Mutating a minibinder against a bacterial pterin dehydratase

The target was a putative pterin-4-alpha-carbinolamine dehydratase from bacteria. Its binding site lay mostly on strands and neighboring loops, which presented charged side chains, small nonpolar patches and exposed backbone.

Target sequence: MARLSAAAITEQLASLSAWIRDGQAIQREFTFPSFLEAVAFANRVAMEAERADHHPDIVIRFRSVMLVYVTHSESGLTQKDFDGARVADRVAEAR

The starting binder, 63 residues long: MTEQERENEKIKRILIEIHRLLYHRIEELKLGLYTDLSKEEQKEAIKILKKIAAIVKATIIAL

Modelled complex:
Amino acid sequence: MARLSAAAITEQLASLSAWIRDGQAIQREFTFPSFLEAVAFANRVAMEAERADHHPDIVIRFRSVMLVYVTHSESGLTQKDFDGARVADRVAEAR
Amino acid sequence: MTEQERENEKIKRILIEIHRLLYHRIEELKLGLYTDLSKEEQKEAIKILKKIAAIVKATIIAL
């Protein structure tokens, strides 16, 4: 899938309030009540990434999880990155 | 890259961190970690922080 235009990126980010663009990537930090809940979230995101065959960077810092999406083969953002972000948001909202 | 573009990148880095911290605080409020606030006060604080975060995000986009 080809890189999204700047206008398309802006439109996609408008619906993803907690996500921010940083360079060629989008990122969000999630915070949980405990370390084990953060690890469980990271594991669920990892399982969804395997199903989508599109993987974020996942960084666990105690009770927080940073997710970073970029399409490395395109050196930028594709629809897969935004689809991943939406999946991550849904996973975080499900207990 | 021009001097202004380099300064804008430094400003973007700071604003990205501010946006992250605002959403960290929003998430703590949603988790109920501020027990000295009523539910109404928590909702109003979240609303204000989201407005600030939206301004920060728009500023990043403009740079």
């Amino acid at each position: 899938m080809a890189r999204l235009s700047a206008a398309a990126i802006t439109e996609q980010l408008a619906s993803l309030s907690a996500w921010i663009r940083d360079g060629q990537a989008i990122q969000r930090e999630f915070t949980f009540p405990s370390f084990l809940e953060a690890v469980a979230f990271a594991n669920r995101v990892a399982m969804e990434a395997e199903r989508a065959d599109h993987h974020p960077d996942i960084v666990i810092r105690f009770r927080s999880v940073m997710l970073v999406y970029v399409t490395h083969s395109e050196s930028g953002l594709t629809q897969k990155d935004f689809d991943g972000a939406r999946v991550a948001d849904r996973v975080a909202e499900a207990r | 890259m021009t001097e202004q573009e380099r300064e804008n990148e430094k400003i973007k880095r700071i604003l990205i961190e501010i946006h992250r911290l605002l959403y960290h605080r929003i998430e703590e409020l949603k988790l109920g970690l501020y027990t000295d606030l009523s539910k109404e006060e928590q909702k109003e604080a979240i609303k204000i922080l989201k407005k600030i975060a939206a301004i920060v995000k728009a500023t990043i986009i403009a740079l």

Every structure and outcome described here was computed, and none was measured. Target residues are always labelled as such, and all others belong to the binder. The binder's first helix made most of the starting contacts, while the second contributed K57 and I60. Each step mutated the running best, initially the starting design.

Step 1 made R20H and E27N in the first helix, where R20 formed a salt bridge with target E29, and E27 paired with target R28 and touched target T31. With both in place, predicted binding fell. No reliable pose emerged. Losing two charge pairs was a plausible cause, though the mutations could not be judged separately.

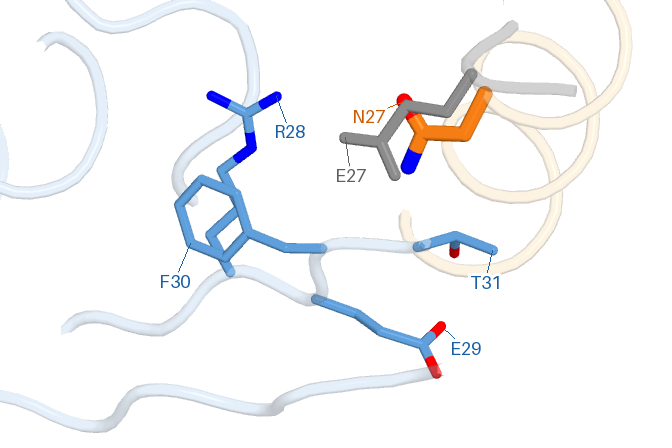
E27N near target R28 and T31, with the old side chain gray, the new one orange and target residues blue. These views use one predicted model apiece and draw its polar contacts as dashes; the description keeps to bonds found in a majority of the models.

Step 2 combined I16T, H19Y and K57S. I16 lay against target I20 and D22, H19 hydrogen-bonded to the backbone of target S17, and K57 to that of target L13, L16 and W19. The computed outcome was a strongly destabilized complex, with no trustworthy pose. Serine was probably too short to replace lysine's bonds, but any of the three could have contributed.

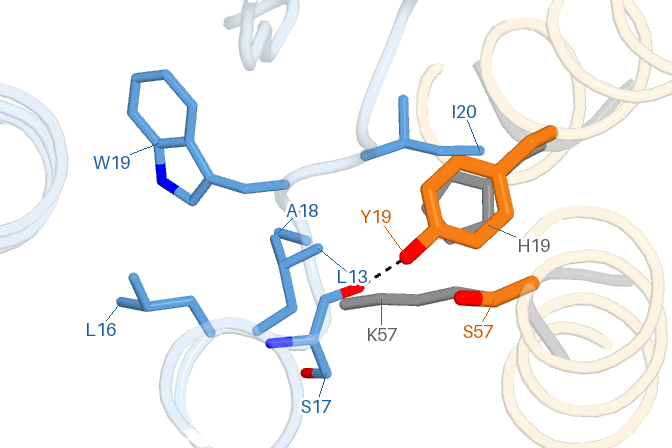
H19Y and K57S beside target L13, L16, S17 and W19.

Step 3 paired H19Y with H24R. Besides its backbone bond, H19 touched target A18 and I20, while H24 hydrogen-bonded to target T31. This variant was expected to lose affinity. Y19 kept the backbone bond but lost target A18, and R24 traded target T31 for a salt bridge with target E29. R13, I16 and R20 also lost contacts, although R20 gained one with target M66, suggesting that the larger side chains shifted the helix.

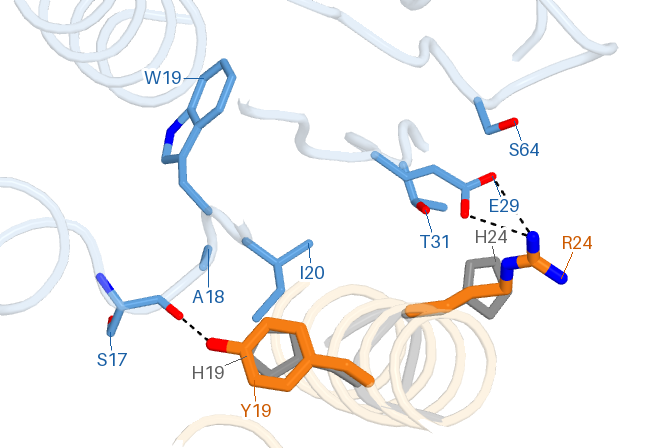
H19Y and H24R with target S17, I20, E29 and T31.

Step 4 tried H19M alone, replacing the ring that rested on target A18 and I20. When it was introduced, modelled binding declined sharply, and the binder's placement became uncertain. Methionine's side chain cannot donate a hydrogen bond, so the link to the backbone of target S17 probably mattered.

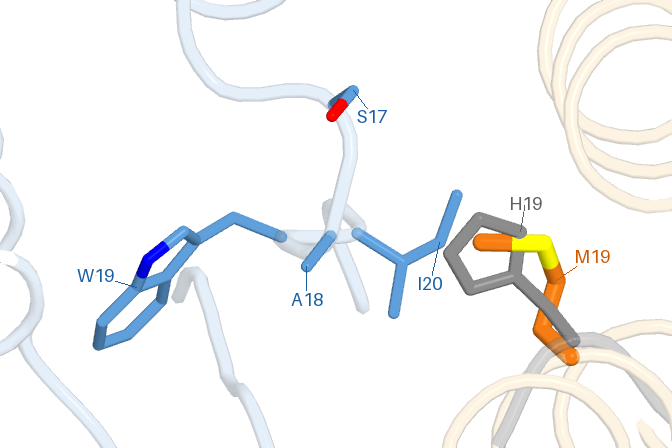
H19M beside target S17, A18 and I20.

Step 5 made R20Y, removing the arginine paired with target E29. Against the running best, it was predicted to be a much poorer binder, and it had no dependable pose. Like histidine earlier, tyrosine presumably lacked the flexible reach and steady positive charge that suited this glutamate.

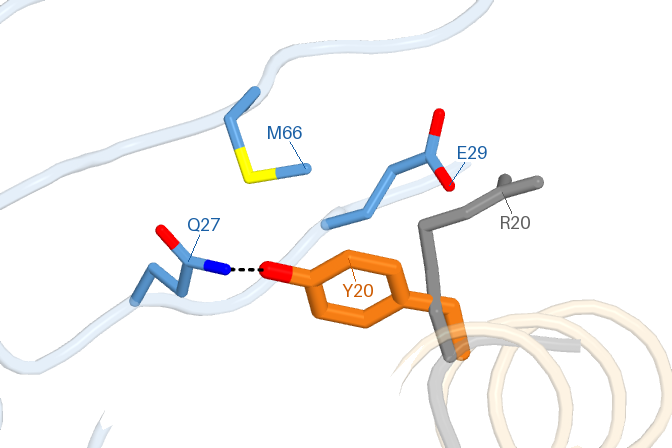
R20Y near target Q27, E29 and M66.

Step 6 brought together Y23H, E27P and K57E. Y23 covered target S17 and A18, E27 paired with target R28, and K57 bonded to target backbone. The predicted effect was highly unfavorable, and the new contacts could not be established. Proline may have disrupted the helix, and glutamate could not donate lysine's hydrogen bonds.

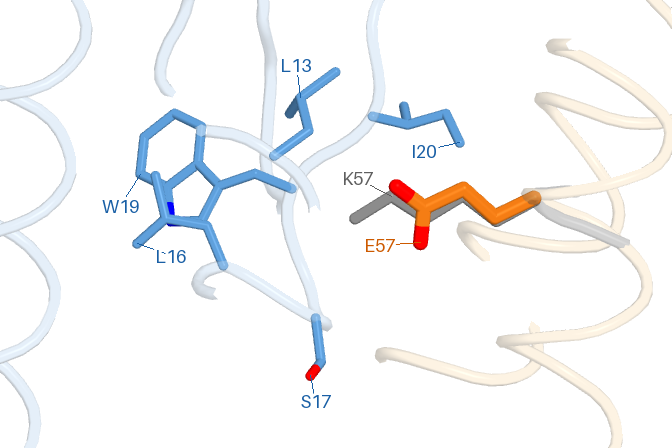
K57E, laid onto the earlier design's pose, near target L13, L16 and W19.

Step 7 made I16E, H24N and I60M. Both isoleucines leaned on target I20, one from each helix, and H24 bonded to target T31. With these in place, computed binding fell steeply, leaving no credible pose. One likely problem was putting a negative charge beside nonpolar target I20 and acidic target D22.

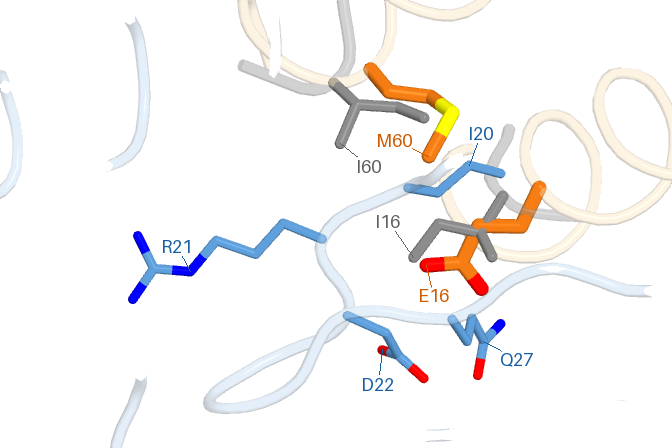
I16E and I60M around target I20 and D22.

Step 8 tested E27S, shortening the side chain that paired with target R28. In the prediction, the complex was about as stable as before, and the starting design remained the running best. S27 only grazed target T31, so the glutamate's salt bridge apparently added little.

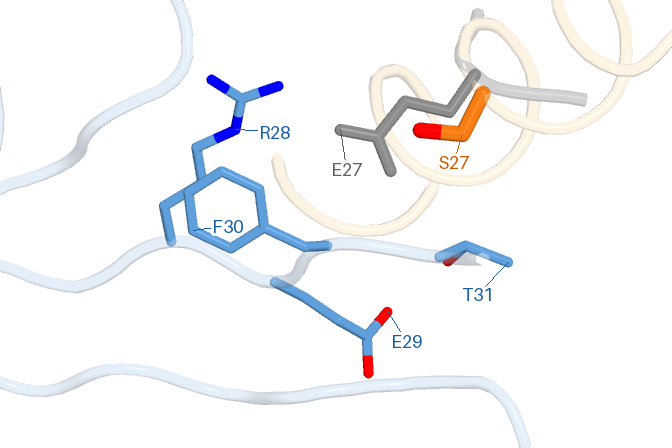
E27S near target R28 and T31.

Step 9 made L31H at the end of the first helix, where leucine rested on target F32 and P33. The variant was predicted to gain affinity and became the running best. H31 kept both contacts and added a hydrogen bond to the backbone of target T31. That bond probably explained the gain, which came even though I60 lost touch with target I20.

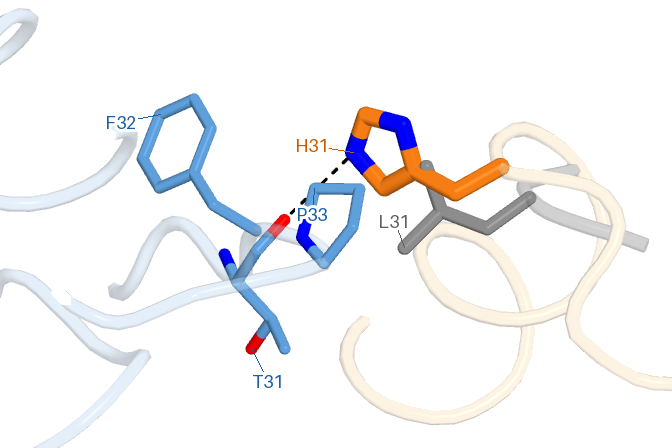
L31H beside target T31, F32 and P33.

Step 10 combined R13Q and Y23W. R13 formed a salt bridge with target D22, and Y23 lay over target S17 and A18. When the pair was introduced, predicted binding held steady, and neither was kept. Q13 hydrogen-bonded to target D22, W23 covered the same loop, and I60 regained target I20. The new contacts seemed roughly equivalent to the old.

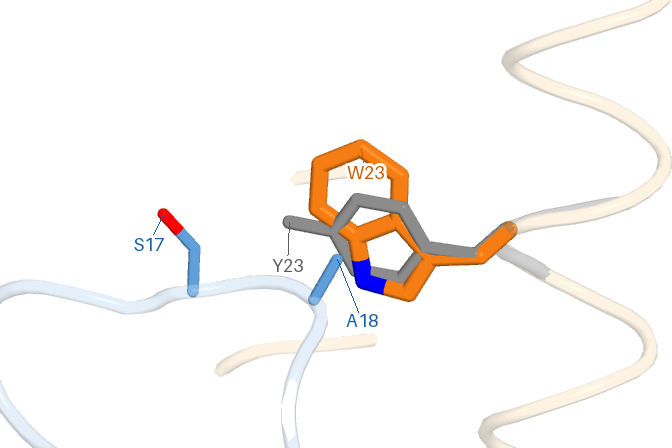
Y23W over target S17 and A18.

Step 11 made E41Q at a second-helix position with no lasting target contact. Compared with the running best, binding was predicted to be essentially unchanged, and the mutation was dropped. Q41 likewise stayed clear of the target, which probably explained its small effect.

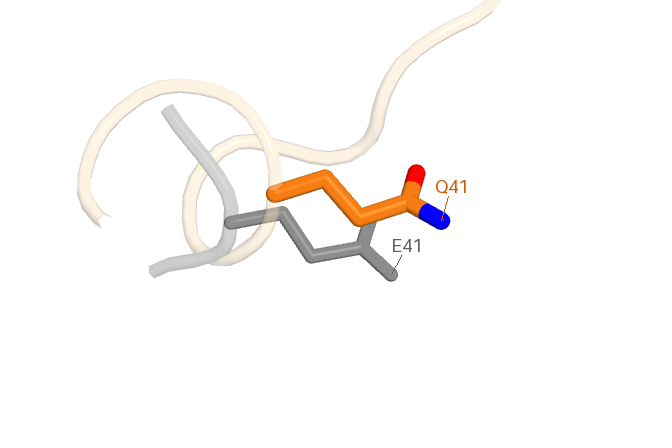
E41Q, with no target residue close enough to be drawn.

Step 12 made R20P and E27I, replacing the partners of target E29 and R28. The modelled effect on binding was very unfavorable, with no convincing pose. Since serine had been tolerated at position 27, suspicion fell on proline, which removes a charge and strains a helix, though isoleucine could also have contributed.

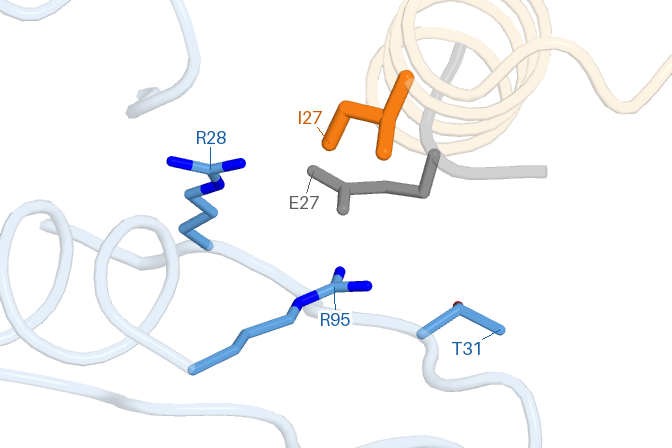
E27I near target R28, T31 and R95.

Step 13 paired Y23W with E27D. Y23 still touched target S17 and A18, and E27 met target R28 and T31. With both in place, predicted binding rose greatly, making this the running best. W23 covered the same loop, and I60 returned to target I20. D27 kept the salt bridge and added a hydrogen bond to the backbone of target T31. Because Y23W had brought no gain in step 10, the shorter acid's fit was the likelier cause, although it was never tested alone.

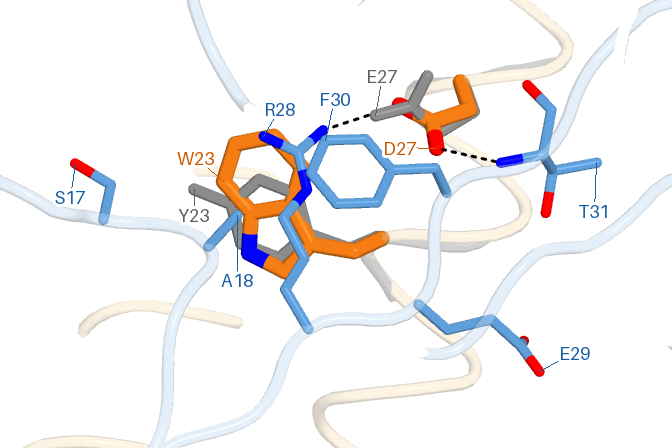
E27D and Y23W with target S17, A18, R28 and T31.

Step 14 tried R13Q by itself, again replacing the partner of target D22. The computed outcome was a complex of much the same stability, and R13 stayed. Q13 hydrogen-bonded to that aspartate, suggesting that a neutral polar partner was sufficient.

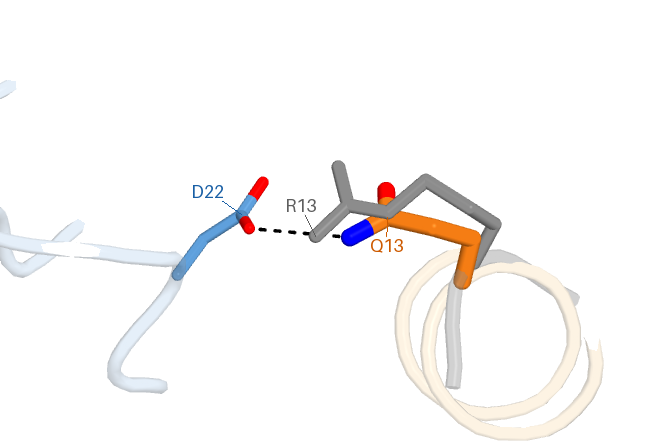
R13Q beside target D22.

Step 15 combined R13V, I16L and D27T. R13 and I16 met target D22, I16 also touched target I20, and D27 held target R28 and T31. The variant was expected to lose much of its affinity and could not be placed reliably. Losing the aspartate's bonds may have mattered, as may valine's inability to bond with target D22 or leucine's different shape.

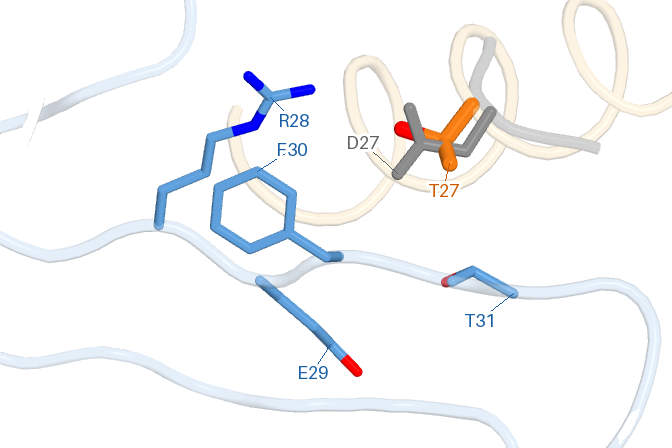
D27T near target R28 and T31.

Step 16 made H24R, L49N and T59I. H24 hydrogen-bonded to target T31, while L49 and T59, in the second helix, had no steady target contact. When these were introduced, modelled binding improved, and all three entered the running best. R24 formed a salt bridge with target E29 while still touching target T31, and N49 and I59 stayed off the interface. The arginine offered the most direct explanation, but its effect was not isolated, and alongside H19Y it had been part of a predicted loss.

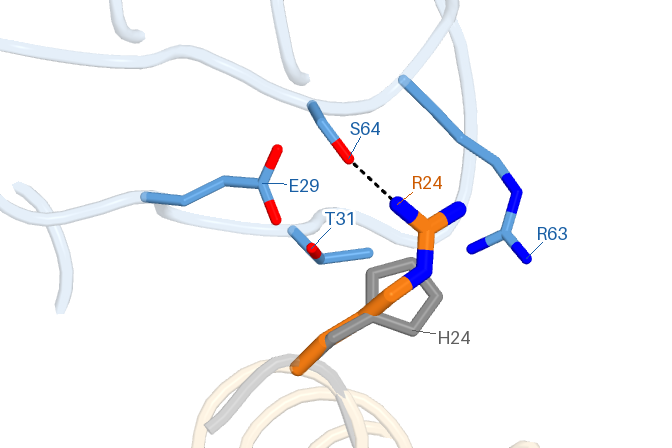
H24R among target E29, T31, R63 and S64.

Step 17 made H31E, L33E and D36S. H31 held target T31, F32 and P33. In the binder's loop, L33 touched target P33, and D36 had no regular partner. Against the running best, the result was predicted to be a far poorer binder. The pose changed, with E31 bonding to the backbone of target A6 and E33 making no steady contact. Two acids probably suited the nonpolar patch at target F32 and P33 poorly.

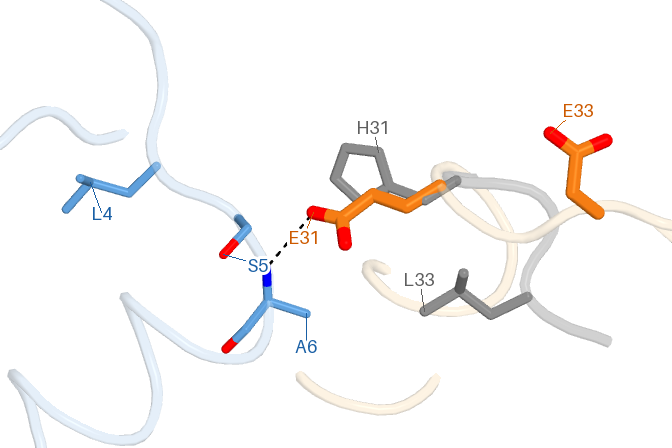
H31E and L33E, with the old binder laid onto the new pose, near target L4, S5 and A6.

The overall best came from step 16. It carried Y23W, H24R, E27D, L31H, L49N and T59I, and was predicted to bind far better than the start. In its confidently modelled interface, R24 held the salt bridge to target E29, R20 only rested against that residue, and E28 paired with target R63.

Final sequence: MTEQERENEKIKRILIEIHRLLWRRIDELKHGLYTDLSKEEQKEAIKINKKIAAIVKAIIIAL

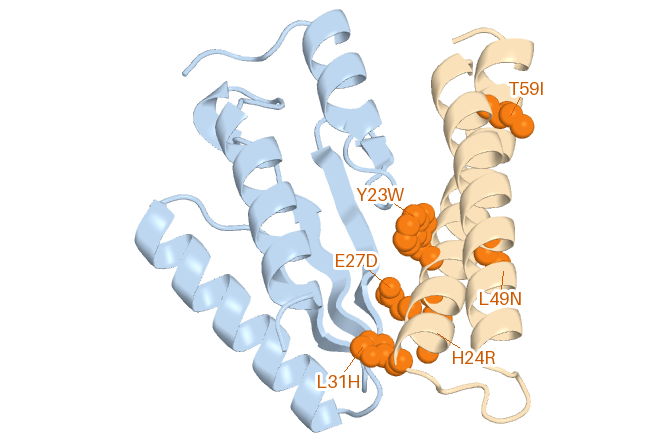
The final complex, with the target pale blue, the binder pale orange and side chains that differ from the start as orange spheres.

For this target, the predictions favored side chains that hydrogen-bond to exposed backbone: H19 at target S17, K57 at target L13, L16 and W19, and D27 and H31 at target T31. They also favored arginines at positions 20 and 24 near target E29, and a short acid at 27 facing target R28. The best designs kept isoleucines at 16 and 60 around target I20, a large aromatic ring at 23, and leucine at 33 against target P33, while position 13 accepted arginine or glutamine. The clearest things to avoid were methionine at 19 and tyrosine at 20. Combined mutations also argued, less directly, against prolines in the first helix, replacing K57, and placing acids against the target's nonpolar patches.